# Nanobody variants against a Muribaculaceae transcriptional repressor

The target was a transcriptional repressor from Muribaculaceae, possibly a single domain of it.

Target sequence: MDSVNKYTANIDDILQRRQVRPTANRIAIFRELLNAGGPLSMAELEERLVTIDKSGLSRTLGLFASRHLVHVIEDGSGAAKYEACQGHSDHSIDDMHPHFHCEGCGVTVCLDDTPVPLVSVPDGYEVYSVNYVIKGLCGVCASKYNS

Starting nanobody, numbered sequentially rather than by an antibody scheme: QVQLVESGGGLVQAGGSLRLSCAASGRTSSIHSMGWYRQAPGKQRELVAAILRPYVTVYGDFVKGRFTISRGNAKNTVYLQMNSLSVEDTAVYYCAAITRRIGLYRVANPDVVNYWGQGTQVTVSS

Predicted starting complex, target first:
Amino acid sequence: MDSVNKYTANIDDILQRRQVRPTANRIAIFRELLNAGGPLSMAELEERLVTIDKSGLSRTLGLFASRHLVHVIEDGSGAAKYEACQGHSDHSIDDMHPHFHCEGCGVTVCLDDTPVPLVSVPDGYEVYSVNYVIKGLCGVCASKYNS
Amino acid sequence: QVQLVESGGGLVQAGGSLRLSCAASGRTSSIHSMGWYRQAPGKQRELVAAILRPYVTVYGDFVKGRFTISRGNAKNTVYLQMNSLSVEDTAVYYCAAITRRIGLYRVANPDVVNYWGQGTQVTVSS
């Protein structure tokens, strides 16, 4: 049984608010990003969305980034990860939060309870985004190596 | 550290409407999402509706467009407008608060909820 059928969400409205026409593929991709609750790589999205080819997925993620629907996370794994933006404004900056990348299992998670540290930039610089990633071992991986 | 108080339950005839309210107090800045769950006697608590930050709404399929979740002017209050009620909607309705980012479908699992209200009874008579 597919548990996805037990719930409905306002995906069409979310896309339209960012001036993205809600095609079937775009809805499916954004739904998977919301369902993850954290960053997904292109490969992980391909596994979840077998009916959408890589070029279509790549174009859609680019559109989502340009419309501030997703954050692009660089966690040092060699592949960018994508996360649905849950900020209040048209700028992704108001949903900035740290991420933790586990080098044991490769998973990257949100640290929503941890504020992003403030770092001054030189006068005249404009800040568009912050990518704050902490690397180490998650609790499960750490307990495995500390025993 | 977060308290949730529900109101608006009661007795209503089938086809009628009710509006539930939930006010959060205490450390409300930690709240990421709020929602409504219900529990009928002998059944498990199930998701009715939730608002994930800032405007993602999720409804159980049984709702079928009859209920609407909304947030009050102060972000510490949520409402559930319940229309076209049937006897099968009879249950205790619980307000819920979640203090972390979660996946869209994880909200269906009551175990993700960090704070519960005491519940308000909704009874639908034929």

Every structure and effect described here was predicted by computation, and none was measured.

## CDR2 and the target surface around Asn10

The first mutant changed the binder's Pro54 to Glu and Thr57 to His, both in CDR2. Pro54 had rested against the target loop of Gln86, Gly87 and His88, while the main chain of Thr57 hydrogen-bonded to target Asn10. The prediction was that a binder taking on this pair would engage the target far more strongly.

Glu54 stayed against target Gly87 and formed a hydrogen bond to His88. His57 kept the main-chain bonds and added packing against target Asn10. Nearby, binder Arg53 gave up a salt bridge to target Asp95 for contacts with Leu34, Ala84 and Gln86. Either new side chain, or this rearrangement, could have produced the gain. The mutant became the parent sequence, the design on which the next mutations were made.

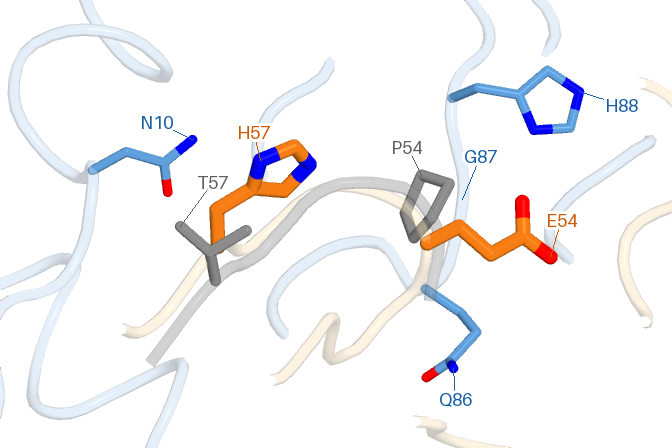
Pro54 to Glu and Thr57 to His, with old side chains in gray, new ones in orange, and target Asn10, Gln86, Gly87 and His88 in blue. Each close-up shows one of several predicted models, with close polar atoms joined by dashes; the text goes by what most predictions agree on, which may be fewer bonds.

Next came Val56 to Gly with Val58 to Ile. Binder Val56 had sat against target Ile14 and Leu34, and Val58 against target Tyr7. Compared with the parent sequence, this mutant showed a large loss of predicted affinity and was set aside.

Ile58 reached target Ala9 as well as Tyr7, but Gly56 only grazed Asn10 and Ile14. Glycine seemed the likelier culprit, since it leaves a hydrophobic patch uncovered and loosens the backbone, though the mutations were not tested separately.

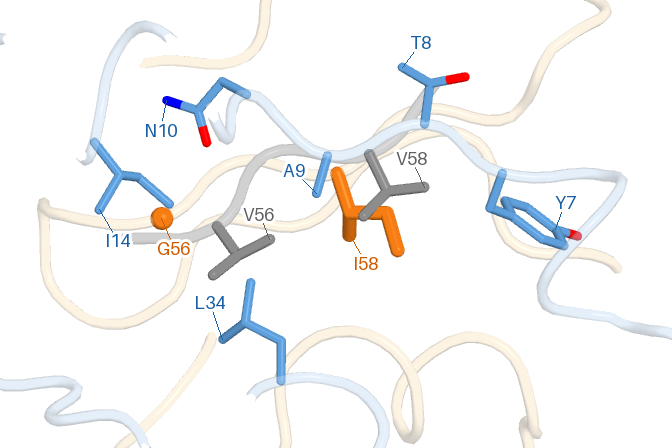
Val56 to Gly and Val58 to Ile, with target Tyr7, Ala9, Asn10, Ile14 and Leu34.

Tyr55 to Ile was made alone. The binder's tyrosine had contacted target Ile14, Phe30 and Cys85 through Gly87, hydrogen-bonding to the backbone of Cys85 and, through its own main chain, to Asn10. The model estimated that the mutation boosted binding.

Ile55 retained the bond to target Asn10 and packed against Ile14, Gln86, Gly87 and His88. Both it and binder Glu54 now bonded backbone to backbone with target Gln86, and binder Arg53 regained its salt bridge to Asp95. The smaller hydrophobic side chain probably let the two loops settle together. Ile55 joined the parent sequence.

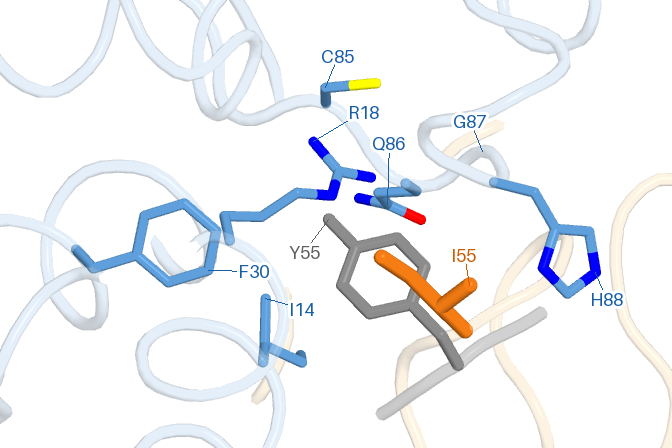
Tyr55 to Ile, with target Ile14, Phe30 and the loop from Cys85 to His88.

## CDR2 and the target's N-terminal strand

Leu52 to Ile in CDR2 was paired with Ala108 to Met in CDR3. Leu52 had only brushed target Gln86, while Ala108 lay against target Tyr7. Predicted affinity was compromised, and neither mutation was kept.

Ile52 remained peripheral. Met108 reached target Asn5 as well as Tyr7, while the binder's framework Leu47 lost its contact with that tyrosine. Crowding around the ring was possible, but the contacts gave no clear explanation.

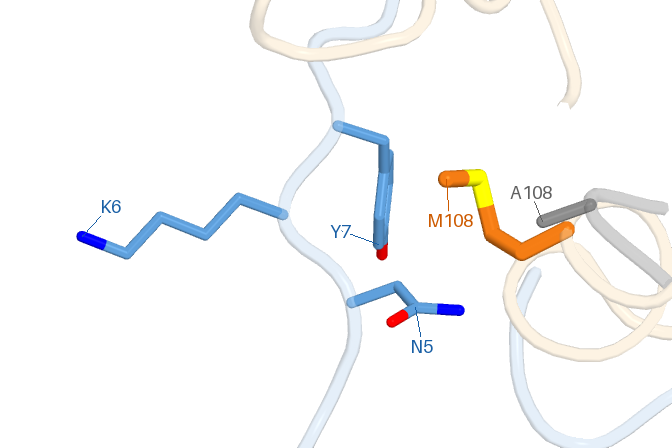
Ala108 to Met, with target Asn5, Lys6 and Tyr7.

Another mutant combined Val56 to Asp with Tyr59 to Phe. Binder Val56 was by now nestled among target Ile14, Leu34 and Gln86, and Tyr59 paired its backbone with that of target Thr8. With these mutations, engagement was expected to be severely impaired.

The binder could not be placed reliably on the target, so there were no new contacts to read. Phenylalanine can make the same backbone bond as tyrosine, whereas burying a carboxylate against hydrophobic side chains is costly. Suspicion therefore fell on position 56, as it had with glycine. The parent sequence stood.

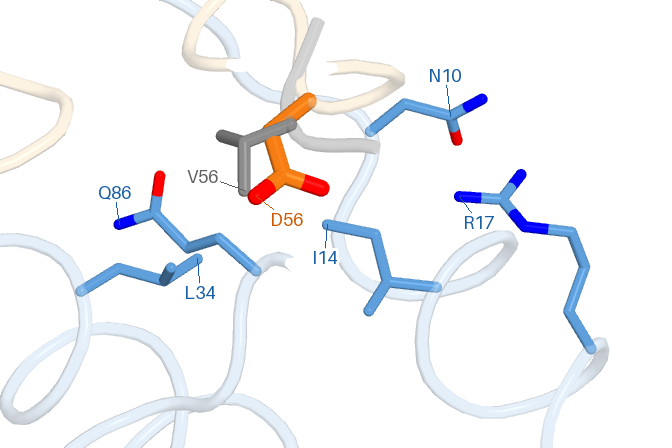
Val56 to Asp, with target Asn10, Ile14, Arg17, Leu34 and Gln86.

Arg53 to Gly was then tried with His57 to Leu. Binder Arg53 had lain against target Gln86, bonded to the backbone of Asp94 and formed a salt bridge with Asp95, while His57 held target Asn10. Relative to the parent sequence, computed affinity showed essentially no change, and the mutations were not carried forward.

Gly53 made a main-chain hydrogen bond to target Gln86, and Leu57 reproduced the histidine's contacts. Binder Arg101 also picked up target Glu83 and Ala84. The salt bridge from position 53 was apparently dispensable, or its loss was offset by the other changes.

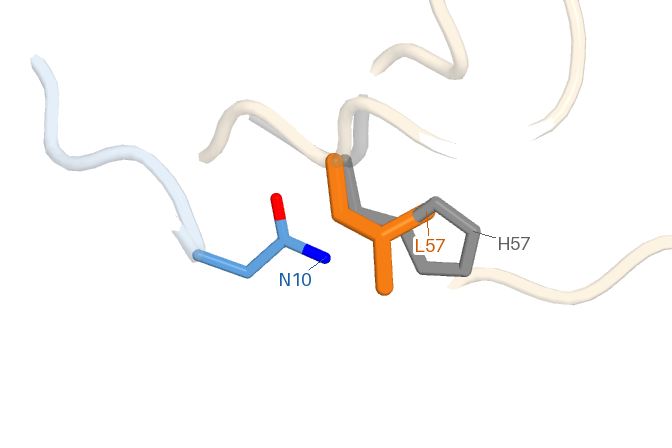
His57 to Leu, beside target Asn10.

## CDR1, CDR3 and the target around Asn35 and Asp112

His32 to Tyr in CDR1 came with Asp111 to Ser in CDR3. Binder His32 had made only glancing contact with target Gln86 and Asp112, and Asp111 had no consistent partner on the target. By the model's estimate, binding stayed about the same.

Tyr32 merely skimmed target Gln86 and Asp95, and Ser111 found no steady contact either. Binder Tyr105 gained interactions with target Arg31 and Asn35, without evident benefit. Both mutated positions probably lay too near the margin to matter much, and the parent sequence was retained.

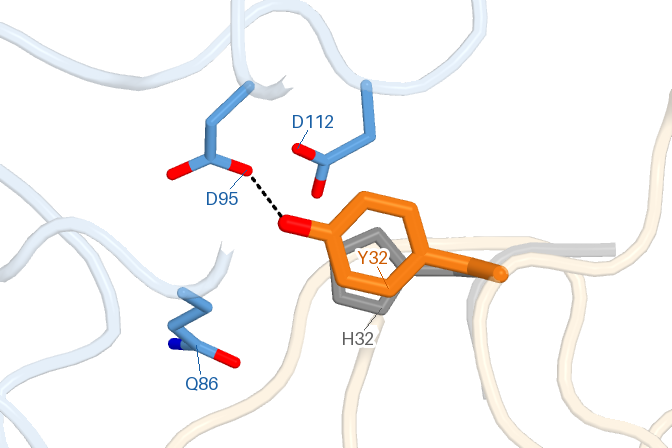
His32 to Tyr, with target Gln86, Asp95 and Asp112.

The single mutation Tyr105 to Leu replaced a CDR3 residue that leaned on target Asn35, in a helix. Predicted affinity was essentially unaltered.

Leu105 leaned on the same asparagine, and binder Ile102 gained a backbone hydrogen bond to target Gln86. A sizeable aliphatic side chain thus seemed able to stand in for the aromatic ring and its hydroxyl. As it offered no advantage, the parent sequence kept Tyr105.

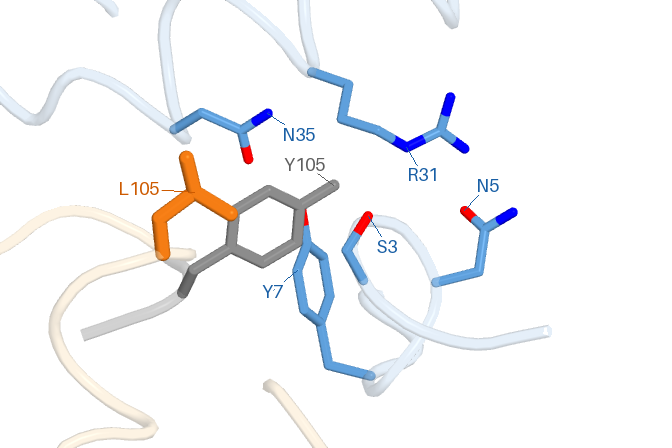
Tyr105 to Leu, with target Ser3, Asn5, Tyr7, Arg31 and Asn35.

Also in CDR3, Arg100 to His was combined with Gly103 to Trp. Arg100 had formed a salt bridge with target Asp113, and Gly103 had passed lightly over target Leu34, Asn35 and Gly37. A binder taking on both was predicted to engage the target less well, so they were dropped.

His100 lost the salt bridge. Trp103 spread across target Gly37, Gly38, Glu83 and Cys110, but binder Arg101 lost its backbone bond to target Asp112. The bulky indole may have gained its contacts by displacing the loop, although the change at position 100 could also have contributed.

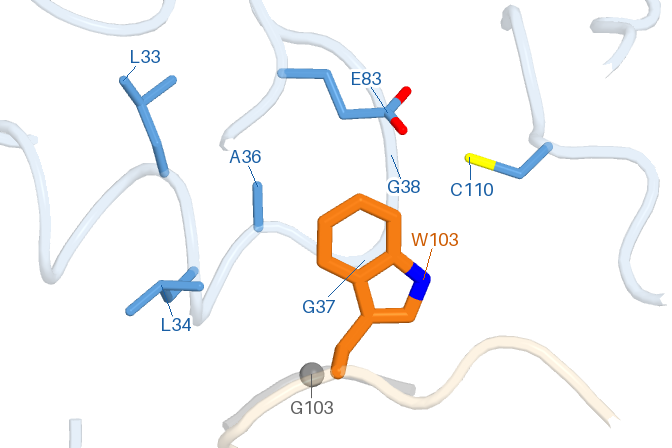
Gly103 to Trp, with target Leu34, Gly37, Gly38, Glu83 and Cys110.

## CDR2 and the target's Gln86 loop

Back in CDR2, Leu52 to Val was paired with Ile55 to Thr. Leu52 had scarcely reached target Gln86, whereas Ile55 lay between target Ile14 and the Gln86 loop, with main-chain bonds to Asn10 and Gln86. Against the parent sequence, this mutant showed a steep fall in predicted affinity and was discarded.

No dependable binding arrangement emerged. Threonine is branched like isoleucine but smaller and polar, so it may have suited target Ile14 poorly. Val52 could not be cleared, however, since the earlier mutant with a beta-branched residue there had also lost ground.

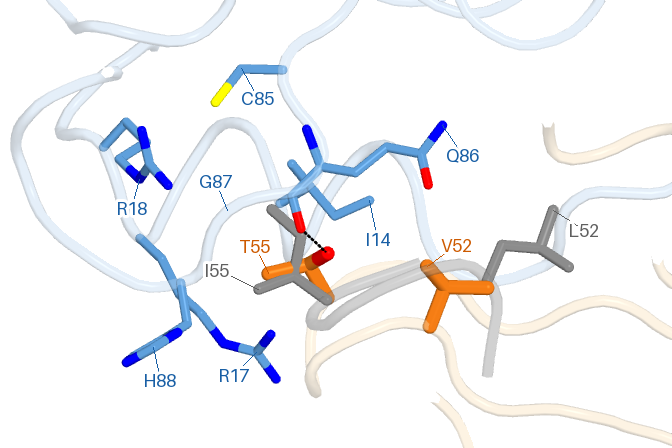
Ile55 to Thr and Leu52 to Val, with target Ile14, Arg17, Arg18 and Cys85 through His88.

The following mutant reverted Ile55 to Tyr and changed His57 to Ser. Ile55 had spanned target Ile14 and the Gln86 loop, and His57 had both packed against and bonded to target Asn10. The model estimated that the pair diminished binding.

Tyr55 covered the same target residues, but the backbone-to-backbone bonds from binder positions 54 and 55 to Gln86 disappeared. Ser57 kept the main-chain bonds to target Asn10 without the packing. This agreed with the earlier preference for isoleucine, with the short serine perhaps adding to the cost. The parent sequence was unchanged.

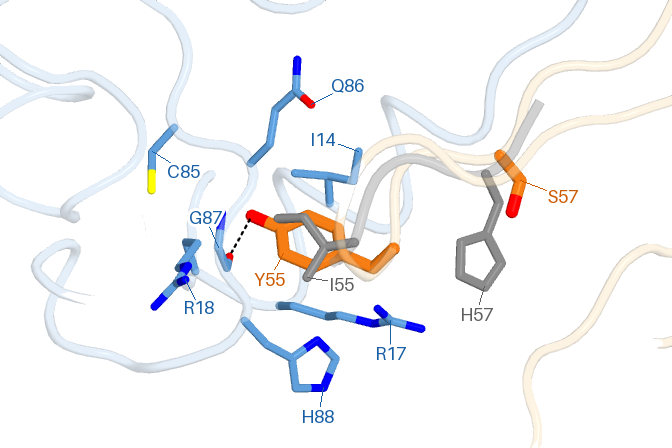
Ile55 to Tyr and His57 to Ser, with target Ile14, Gln86, Gly87 and His88.

## CDR2, CDR3 and the target helix at Leu34

Tyr59 to Asp was tested with Gly103 to Arg. Binder Tyr59 had bonded to target Thr8 through its backbone, and Gly103 had sat just within reach of target Leu34, Asn35 and Gly37. Modelled affinity was badly compromised, and the mutant went no further.

Asp59 preserved the backbone bond, and Arg103 contacted target Ala36 and formed a salt bridge with Glu83. Yet, as with Trp103, binder Arg101 lost its backbone bond to target Asp112, and Leu47 came away from target Tyr7. The repetition suggested that CDR3 benefited from glycine's small size or flexibility, though removing the ring at position 59 might also have unsettled the nanobody.

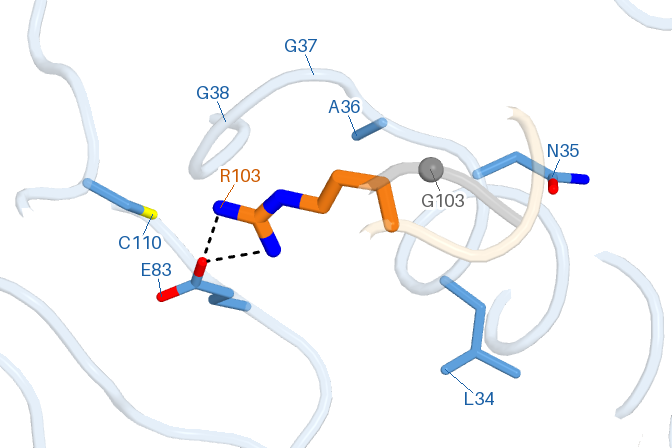
Gly103 to Arg, with target Leu34 through Gly38, Glu83 and Cys110.

Arg53 to Tyr came with Leu104 to Lys. Binder Arg53 had engaged target Gln86, Asp94 and Asp95. Leu104 had tucked against target Ala9, Leu34 and Asn35, with a backbone bond to Leu34. With this pair in place, engagement was expected to be greatly impaired.

The predicted complex was too uncertain to assign contacts. Since a mutant lacking Arg53 had been tolerated, placing a charged lysine in the largely hydrophobic seat of Leu104 seemed the more probable cause, though a clash from Tyr53 remained possible. Neither mutation was adopted.

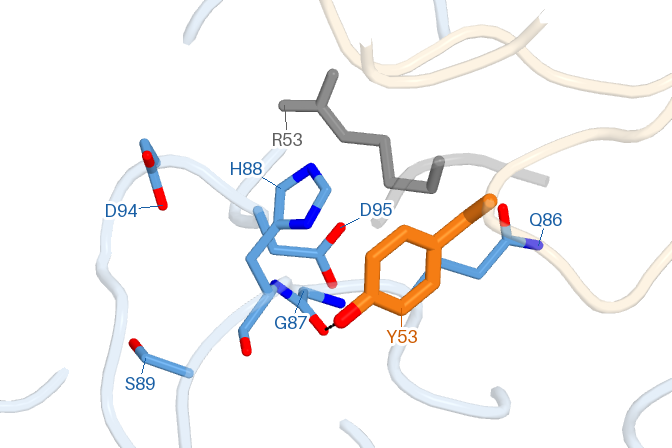
Arg53 to Tyr, with target Gln86 through Ser89, Asp94 and Asp95.

## The target strand leading into Asn10

His57 to Lys was combined with Arg100 to Lys. Binder His57 had lain against target Asn10, and Arg100 had paired with target Asp113. In comparison to the parent sequence, predicted affinity was about the same, so the parent sequence stayed.

Lys57 kept the packing and main-chain bonds at target Asn10, while Lys100 only brushed target Asp112 and Asp113. Position 57 again appeared tolerant of different chemistry. The salt bridge from position 100 also seemed to count for little, which pointed further toward Trp103 in the mutant that had carried His100.

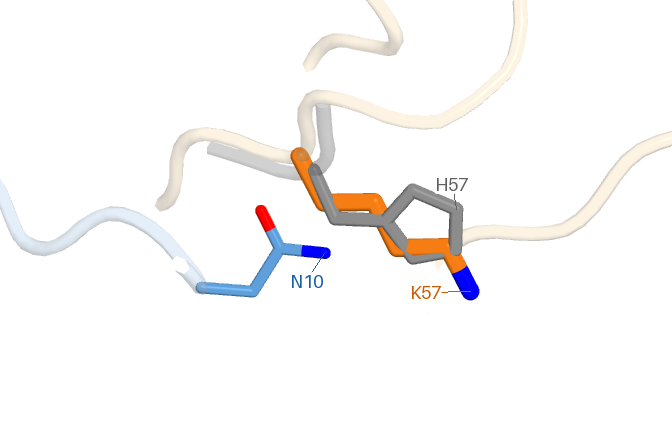
His57 to Lys, beside target Asn10.

His57 to Glu was then paired with Val58 to Leu. His57 had held target Asn10 as before, while in this parent sequence Val58 made only faint contact with target Tyr7, Thr8 and Ala9. The model estimated that these mutations boosted binding, and both were kept.

Leu58 packed along that stretch of strand, and Glu57 preserved the histidine's interactions. Binder Leu47 added a backbone bond to target Tyr7, and Tyr105 gained contacts with target Arg31 and Asn35, although Leu104 drew away from Asn35. With leucine and lysine at position 57 having appeared in neutral mutants, the longer reach of Leu58 was the likelier explanation, but no mutant isolated it.

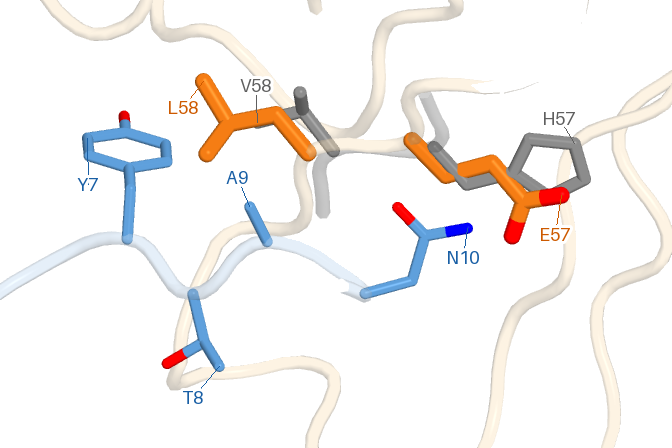
His57 to Glu and Val58 to Leu, with target Tyr7, Thr8, Ala9 and Asn10.

## The whole interface

That last mutant ranked highest in the series, with a confidently modelled interface and far better predicted binding than the starting nanobody. It differed from the start by Pro54 to Glu, Tyr55 to Ile, Thr57 to Glu and Val58 to Leu, all in CDR2.

Final sequence: QVQLVESGGGLVQAGGSLRLSCAASGRTSSIHSMGWYRQAPGKQRELVAAILREIVELYGDFVKGRFTISRGNAKNTVYLQMNSLSVEDTAVYYCAAITRRIGLYRVANPDVVNYWGQGTQVTVSS

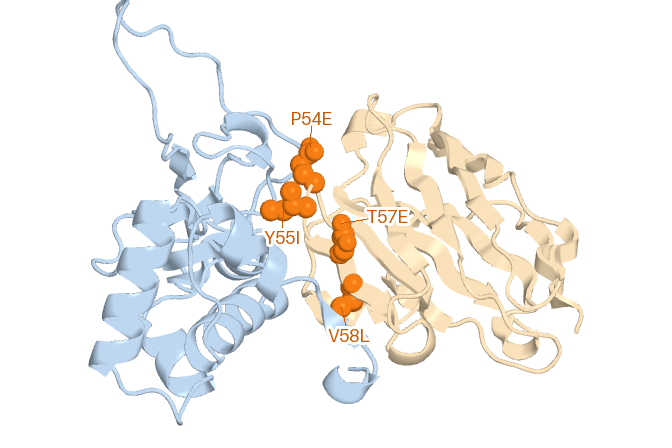
The final complex, with the target in pale blue, the binder in pale orange and the side chains that differ from the start as orange spheres.

The predictions favored a binder that paired its backbone with the target's, using positions 57, 59 and 61 against target Asn10, Thr8 and Lys6, and positions 54 and 55 against target Gln86. Aliphatic side chains supported this pairing: Ile55 and Val56 around target Ile14, and Leu58 along Tyr7 to Ala9. Of these, only the advantage of Ile55 over tyrosine was shown in isolation. Glutamate suited binder position 54 beside target His88, and position 57 accepted varied side chains long enough to lie against Asn10.

In CDR3, the favored designs kept Arg101 between target Asp95 and Asp112, although it was never varied. They also kept glycine at 103, leucine at 104 against target Leu34, tyrosine or leucine at 105, and a small residue at 108. Binder positions 32 and 111 and the salt bridges from 53 and 100 appeared less important.

With the caution that these mutations came in pairs, the predictions argued against shrinking or charging position 56, placing polar side chains at 55 or 104, adding beta-branching at 52, and building bulk onto 103, even where that bulk made new contacts.